# Designing a minibinder against a signal-transducing histidine kinase

We start with a 70-residue minibinder that lays its first helix across a signal-transducing histidine kinase. All the structures and binding changes we will discuss are computed predictions, not experimental observations.

Here is the target: MEDKYFYRKIIDEIPLPVYVFQDGDLMFFNQAFVEYSRYNRDELKGVNFLDLIHPAYRDTLVAQTRLALSGQHKNLPPEPEIQVLRKNGEARWVRISPRIIEYNGQPAVLGVVADVTEYKHS

And here is the starting design: MSEAEFDQKLIMPLVVKELSRQIRGKRRAFKAARAAGSPEAAAKRRAWLGFKAYLRKLYPDTEFPGLNEN

The two are predicted to dock like this:
Amino acid sequence: MEDKYFYRKIIDEIPLPVYVFQDGDLMFFNQAFVEYSRYNRDELKGVNFLDLIHPAYRDTLVAQTRLALSGQHKNLPPEPEIQVLRKNGEARWVRISPRIIEYNGQPAVLGVVADVTEYKHS
Amino acid sequence: MSEAEFDQKLIMPLVVKELSRQIRGKRRAFKAARAAGSPEAAAKRRAWLGFKAYLRKLYPDTEFPGLNEN
């Protein structure tokens, strides 16, 4: 039997932000997410997920999430690229890889974050 | 689903997919910089090979597509 903390330790040590959000609340995040966001853990526990998203992309993300939750995956980009905001206001381009999961008996979004800013030309 | 199963069956596949993409992206960035004669080529090579070595150290039993590509 595998150690119940084996994968959780790996996930928390990996340099890839991982998240679960549900109804706008950030339900799970690893250490890489904490470091990437520039918030501390206590701040993230109280954050509305949309506050982490650049204002120009908030309505698009909300609409895409609603479609995904309703099962309309055919009309959605599988790995959208959006801008997010760090605590200091710095905007970064990220590719997210969302999928719908069940979390605490209700639909939620699980994803990983890849910074793609260096691949965007200004 | 247990916490361990959630981590293993839901989170880890997404992590592996994205890390494999990053390995290949760093390889491409290095090769493009080398072909262009960029002064950044050496740093990009270190980033690519360092990332592969880091993943081998942390995940010796995990296969990442791209890990063994030159």
């Amino acid at each position: 039997m595998e150690d119940k903390y084996f994968y959780r330790k790996i996930i928390d040590e990996i340099p890839l932000p991982v998240y679960v959000f549900q109804d706008g609340d950030l339900m799970f995040f690893n250490q890489a997410f904490v470091e990437y966001s520039r918030y501390n853990r206590d701040e993230l526990k109280g954050v509305n997920f949309l506050d982490l998203i650049h204002p120009a992309y908030r309505d698009t993300l909300v609409a895409q999430t609603r479609l995904a939750l309703s099962g309309q995956h055919k009309n959605l980009p599988p790995e959208p690229e959006i801008q997010v905001l760090r605590k200091n206001g710095e905007a970064r381009w990220v590719r997210i890889s969302p999928r719908i999961i069940e979390y605490n008996g209700q639909p939620a979004v699980l994803g990983v974050v890849a910074d793609v800013t260096e691949y965007k030309h200004s | 689903m247990s916490e361990a199963e959630f981590d293993q069956k839901l989170i880890m596949p997404l992590v592996v997919k994205e890390l494999s993409r990053q390995i290949r992206g760093k390889r491409r960035a290095f090769k493009a910089a080398r072909a262009a004669g960029s002064p950044e080529a050496a740093a990009k090579r270190r980033a690519w090979l360092g990332f592969k070595a880091y993943l081998r150290k942390l995940y010796p039993d995990t296969e990442f597509p791209g890990l063994n590509e030159n």

The binder's E3 and D7 form salt bridges with R8 on a target helix. Its F6, L10, I11 and L14 rest on a largely hydrophobic surface that includes target I11, V18, V20, F28, I101 and L110. Farther along, binder V15 and L19 meet the target's I14–L16 loop, while binder E18 and R21 pair with target R95 and E79, respectively. The binder's second helix and a following loop add Y54 and Y59. We compare each mutant with the best design so far, which we call the template.

1. The E3->P mutant is predicted to perform on a par with the template. Near the start of the binder's first helix, where proline is usually tolerated, the new residue lies against target K4 and Y7. The salt bridges from binder positions 3 and 7 to target R8 both disappear, so the new packing may offset their loss. We keep the template.

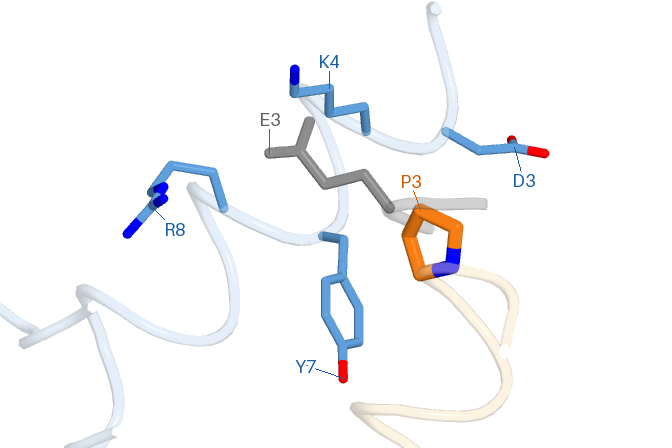
E3->P beside target D3, K4, Y7 and R8, with the old side chain gray, the new one orange and target residues blue. Here and below, any dashes link polar atoms that lie close in one sampled model; the discussion ignores those that don't recur across predictions.

2. Next comes L58->Y, a probable improvement. Neither leucine nor tyrosine at this position in the binder's second helix touches the target consistently, so the contacts do not explain the gain. This mutant becomes the template.

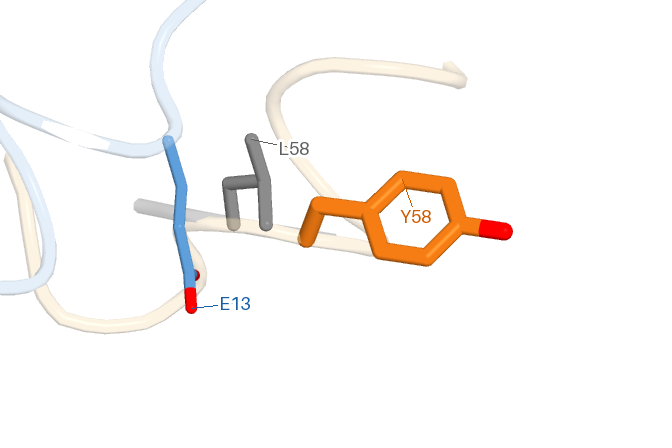
L58->Y, shown with target E13.

3. After Y59->W, the binder is expected to hold the target more loosely than the template does. From its loop, the tyrosine packs against target I10 and I14 and hydrogen-bonds to the backbone of E13 and I14. Tryptophan is larger and lacks the hydroxyl, so it may fit this spot poorly, though the mutant has no reliable pose to inspect. Y59 stays.

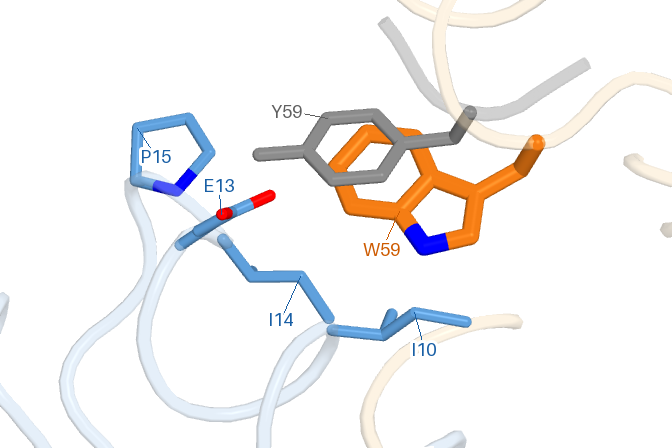
Y59->W near target I10, E13, I14 and P15.

4. The I11->Q mutant engages the target far less strongly than the template in the prediction. The binder's isoleucine, on the first helix, sits against target I11, F28 and L110, and with glutamine no convincing complex emerges. A polar amide probably pays to shed its water here and finds no hydrogen-bonding partner in return. We discard it.

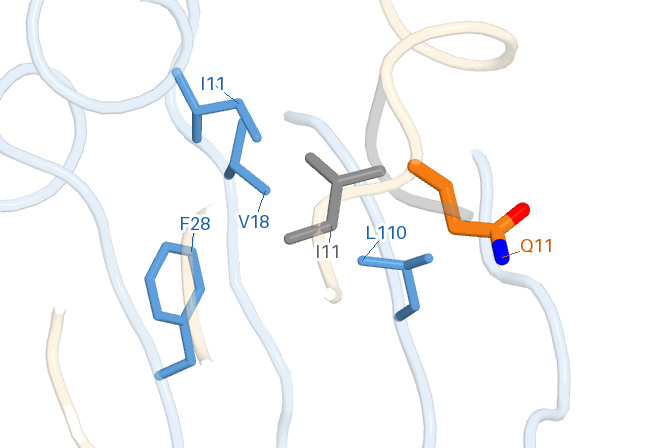
I11->Q laid onto the earlier design's pose, with target I11, V18, F28 and L110.

5. With D7->N, predicted binding suffers. The asparagine still touches target Y7 and I11, but the salt bridge to R8 is gone, and binder M12 loses target Y7 and I10. It seems to give up the charge without offering extra surface in exchange. The template stands.

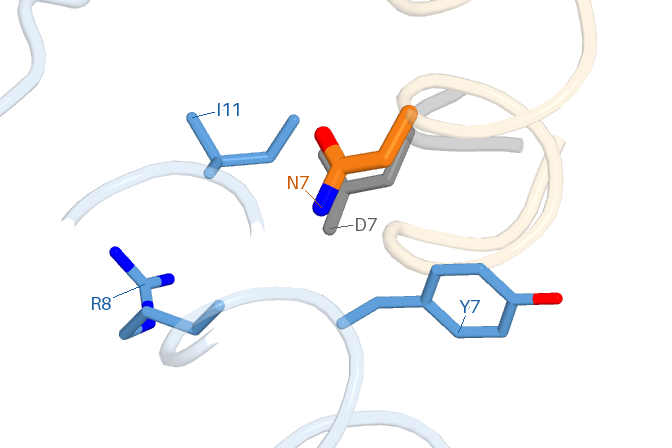
D7->N alongside target Y7, R8 and I11.

6. Carrying L10->I and Y54->F, the mutant is probably a much weaker binder than the template. Binder L10 normally rests on target I101, and binder Y54 on target P15. The mutant cannot be placed with confidence, and this pair alone cannot tell us which substitution is responsible. Neither is kept.

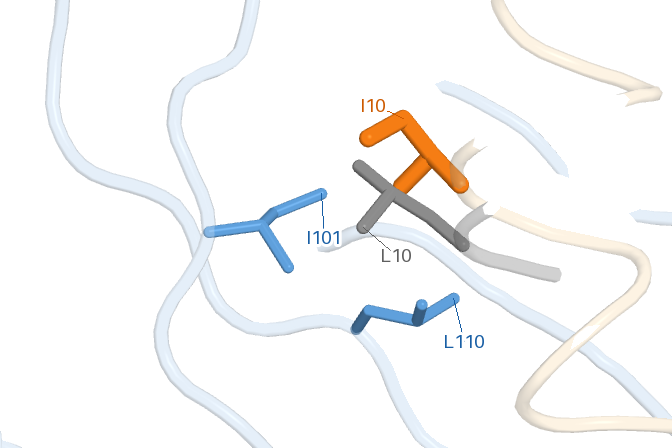
L10->I with target I101 and L110.

7. The mutant combining D7->Y and F64->Y is predicted to perform better than the template. Tyrosine at binder position 7 gives up the salt bridge to target R8 but packs along target Y7, I10 and I11, a surface that plausibly suits a broad aromatic ring. Loop position 64 goes from grazing target I14 to making no lasting contact. The contacts point toward position 7, but the substitutions arrive together, and both enter the template.

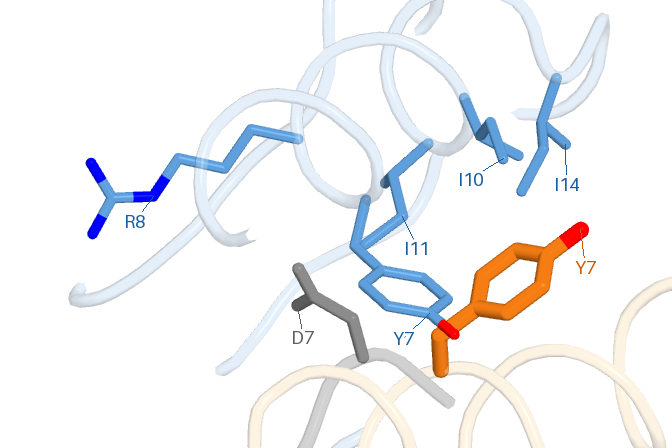
D7->Y with target Y7, R8, I10, I11 and I14.

8. Now I11->N, a probable impairment, and a large one. The isoleucine in this template touches target I11, V18 and F28, while the mutant has no dependable pose. As with glutamine, the likely trouble is a polar group on a hydrophobic patch. We keep isoleucine.

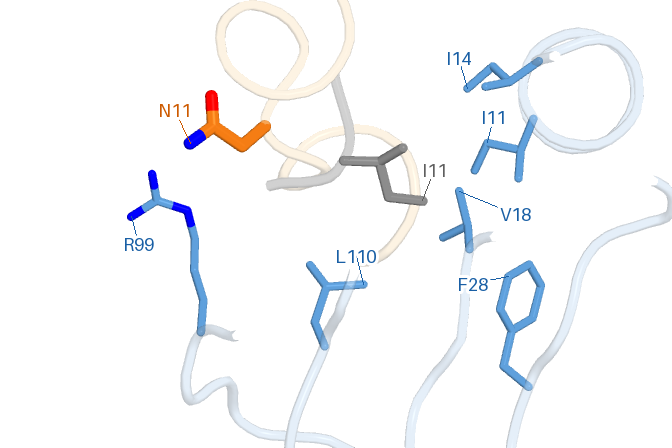
I11->N with target I11, I14, V18, F28, R99 and L110.

9. After V15->D, the modelled grip is far looser than the template's. The valine, one helical turn beyond binder I11, packs against target I14. The mutant's placement is uncertain, but burying a carboxylate among hydrocarbon side chains would be costly. Valine remains.

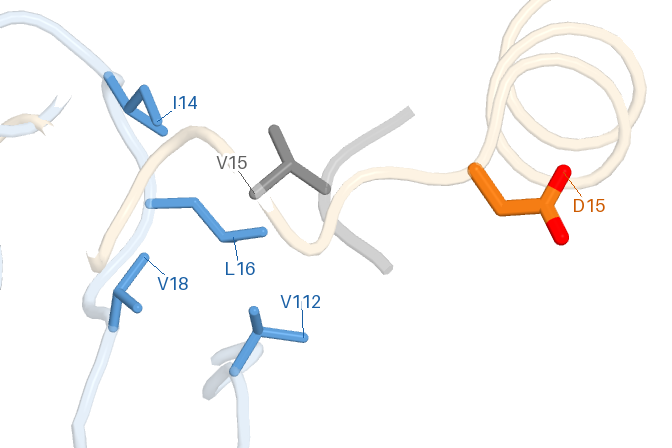
V15->D laid onto the earlier design's pose, with target I14, L16, V18 and V112.

10. With Y54->F and L55->I, the mutant is computed to engage the target about as strongly as the template. On the second helix, F54 keeps target P15 and adds I10, E13 and I14, while position 55 makes no regular contact before or after. Elsewhere, binder K44 gains a salt bridge to target E118 and binder K17 loses one to target E79. Gains and losses may simply cancel, and we keep the template.

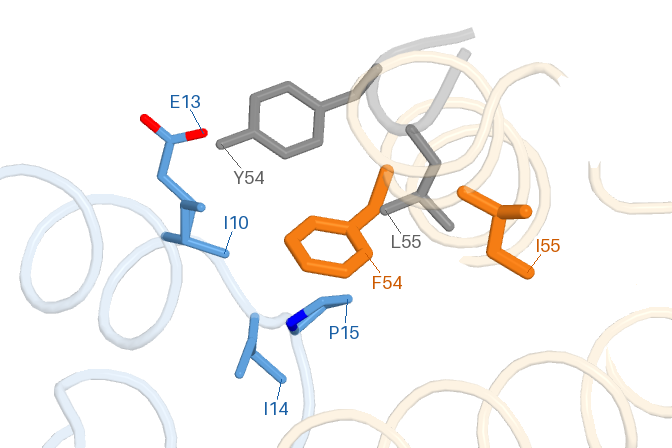
Y54->F and L55->I, with the old binder laid onto the new pose near target I10, E13, I14 and P15.

11. With E3->Q, predicted binding is essentially unaffected. Glutamine keeps the packing against target K4 and Y7 but loses the salt bridge to R8. Together with the proline result, this suggests that the charge at binder position 3 is dispensable. The template is unchanged.

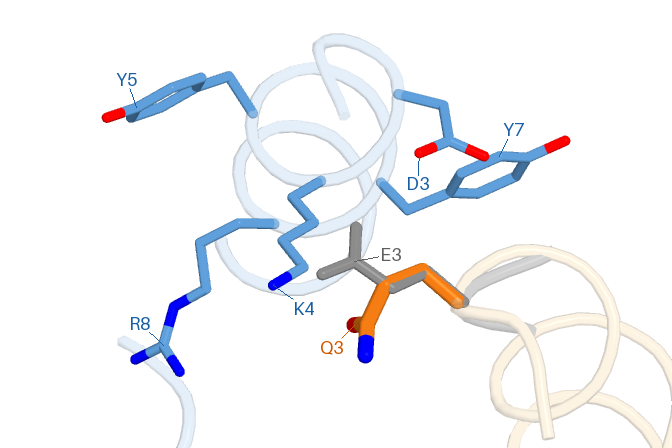
E3->Q near target D3, K4, Y5, Y7 and R8.

12. Carrying Y58->K, the mutant is probably a stronger binder than the template. Where tyrosine had no steady partner, lysine packs against target E13 and hydrogen-bonds to its backbone, although binder Y59 loses its packing on target I14. The long, flexible side chain may reach a partner that the ring cannot. K58 joins the template.

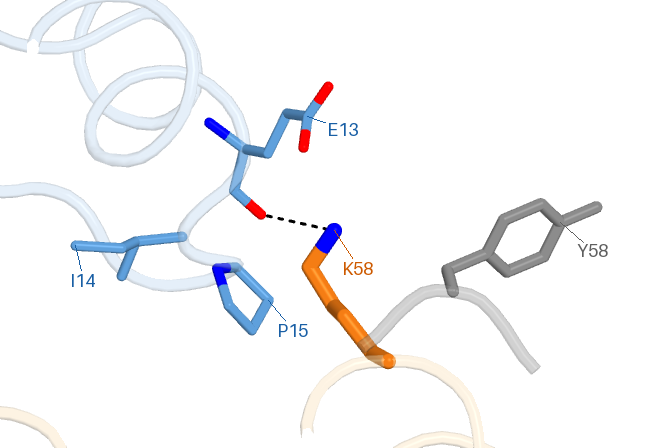
Y58->K with target E13, I14 and P15.

13. On its own, L10->I is predicted to perform worse than the template. The side chain moves from target I101 to R99, and binder F6 shifts from target V20 and F28 to I101 and L110. Isoleucine branches closer to the backbone than leucine, which probably disturbs the fit against the target's strands. It may also account for part of the loss in mutant 6. Leucine stays.

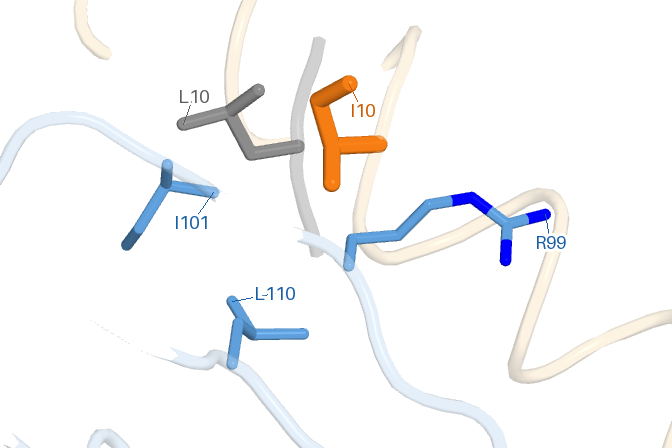
L10->I with target R99, I101 and L110.

14. Then E18->R, a probable and severe impairment. The glutamate on the binder's first helix touches target L16 and A114 and forms a salt bridge with R95. The mutant yields no trustworthy pose, plausibly because an attractive pair becomes two positive charges. We keep glutamate.

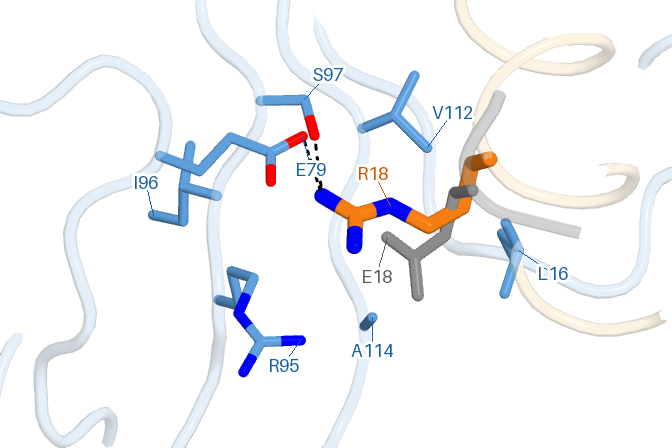
E18->R with target L16, E79, R95, S97, V112 and A114.

15. After Y64->F, the binder is expected to hold on more tightly than the template does. Neither ring keeps contact with the target, so the interface offers no explanation. Because this restores the original residue, it suggests that D7->Y supplied the gain in mutant 7. We adopt it as the template.

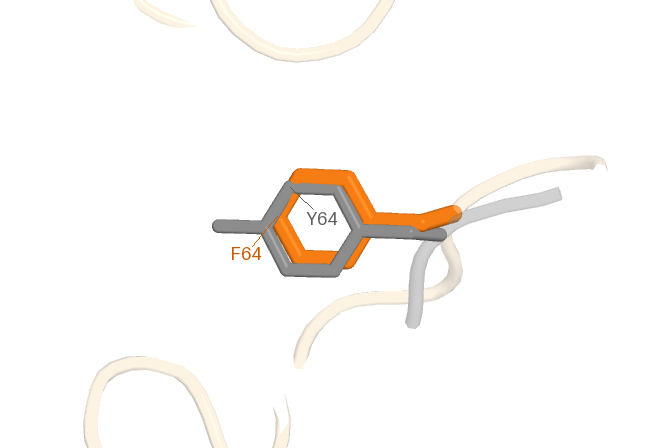
Y64->F, with no target residue close enough to be drawn.

16. The mutant with L14->V and Q22->F engages the target less strongly than the template in the model. On the first helix, the shorter valine keeps target V112 but trades L110 for S97. F22 packs against target L16 and A114, which glutamine only brushes, while binder F6 loses target F28 and binder L10 loses target I101. The hydrophobic face may fit less well, but we cannot separate the substitutions, and we drop both.

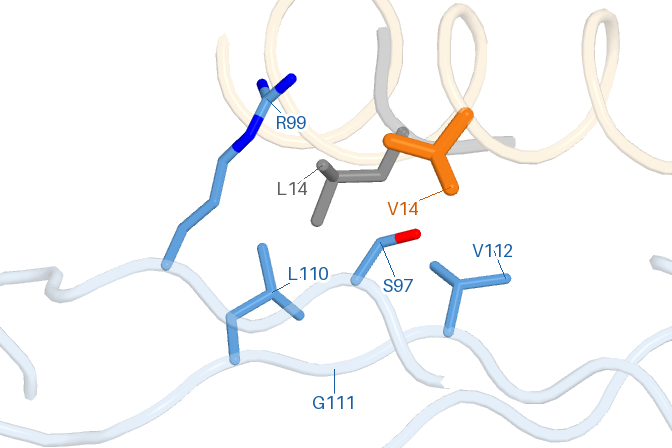
L14->V with target S97, R99, L110, G111 and V112.

17. With A4->G and K9->A, predicted binding is about the same. Glycine barely reaches target Y7, where alanine packed. Binder position 9 keeps its hydrogen bond to target R99, since that bond uses the binder's backbone. Neither side chain appears essential, and the template stands.

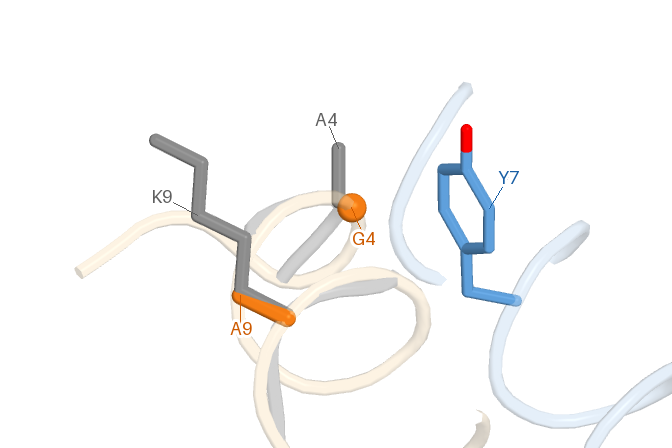
A4->G and K9->A, shown with target Y7.

The best design overall is mutant 15, which differs from the start only by D7->Y and L58->K. Its modelled interface is confident, and it is predicted to bind far better than the starting design.

Here is its sequence: MSEAEFYQKLIMPLVVKELSRQIRGKRRAFKAARAAGSPEAAAKRRAWLGFKAYLRKKYPDTEFPGLNEN

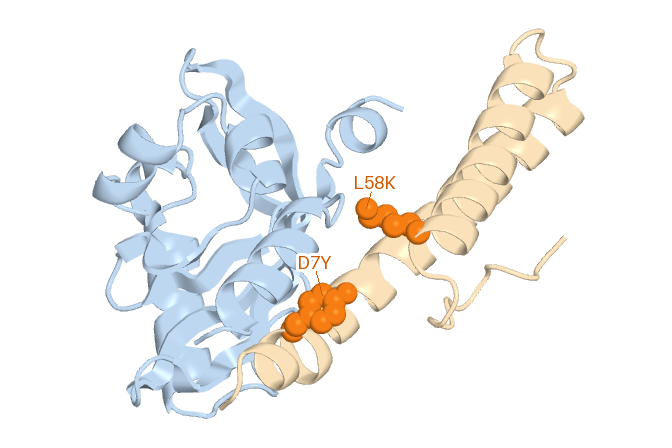
The final complex, with the target pale blue, the binder pale orange and the side chains that differ from the start as orange spheres.

So what does this target want? The predictions favor a helix with a hydrophobic face, built from binder F6, L10, I11, L14 and V15, covering the target's nonpolar helix, strand and loop surface. They favor tyrosine at binder position 7, against target Y7, I10 and I11, over a salt bridge to R8. Farther along, they favor glutamate at position 18 opposite target R95, with binder K17 and R21 pairing with target E79. Beside that helix, they prefer lysine at 58 reaching the backbone of target E13, tyrosine at 59 and phenylalanine at 64, while binder positions 3, 4 and 9 look tolerant.

Above all, the predictions argue against polar amides at binder position 11, a negative charge at 15 and a positive charge at 18. Shape seems to matter too, since isoleucine at 10 and tryptophan at 59 both lower predicted binding.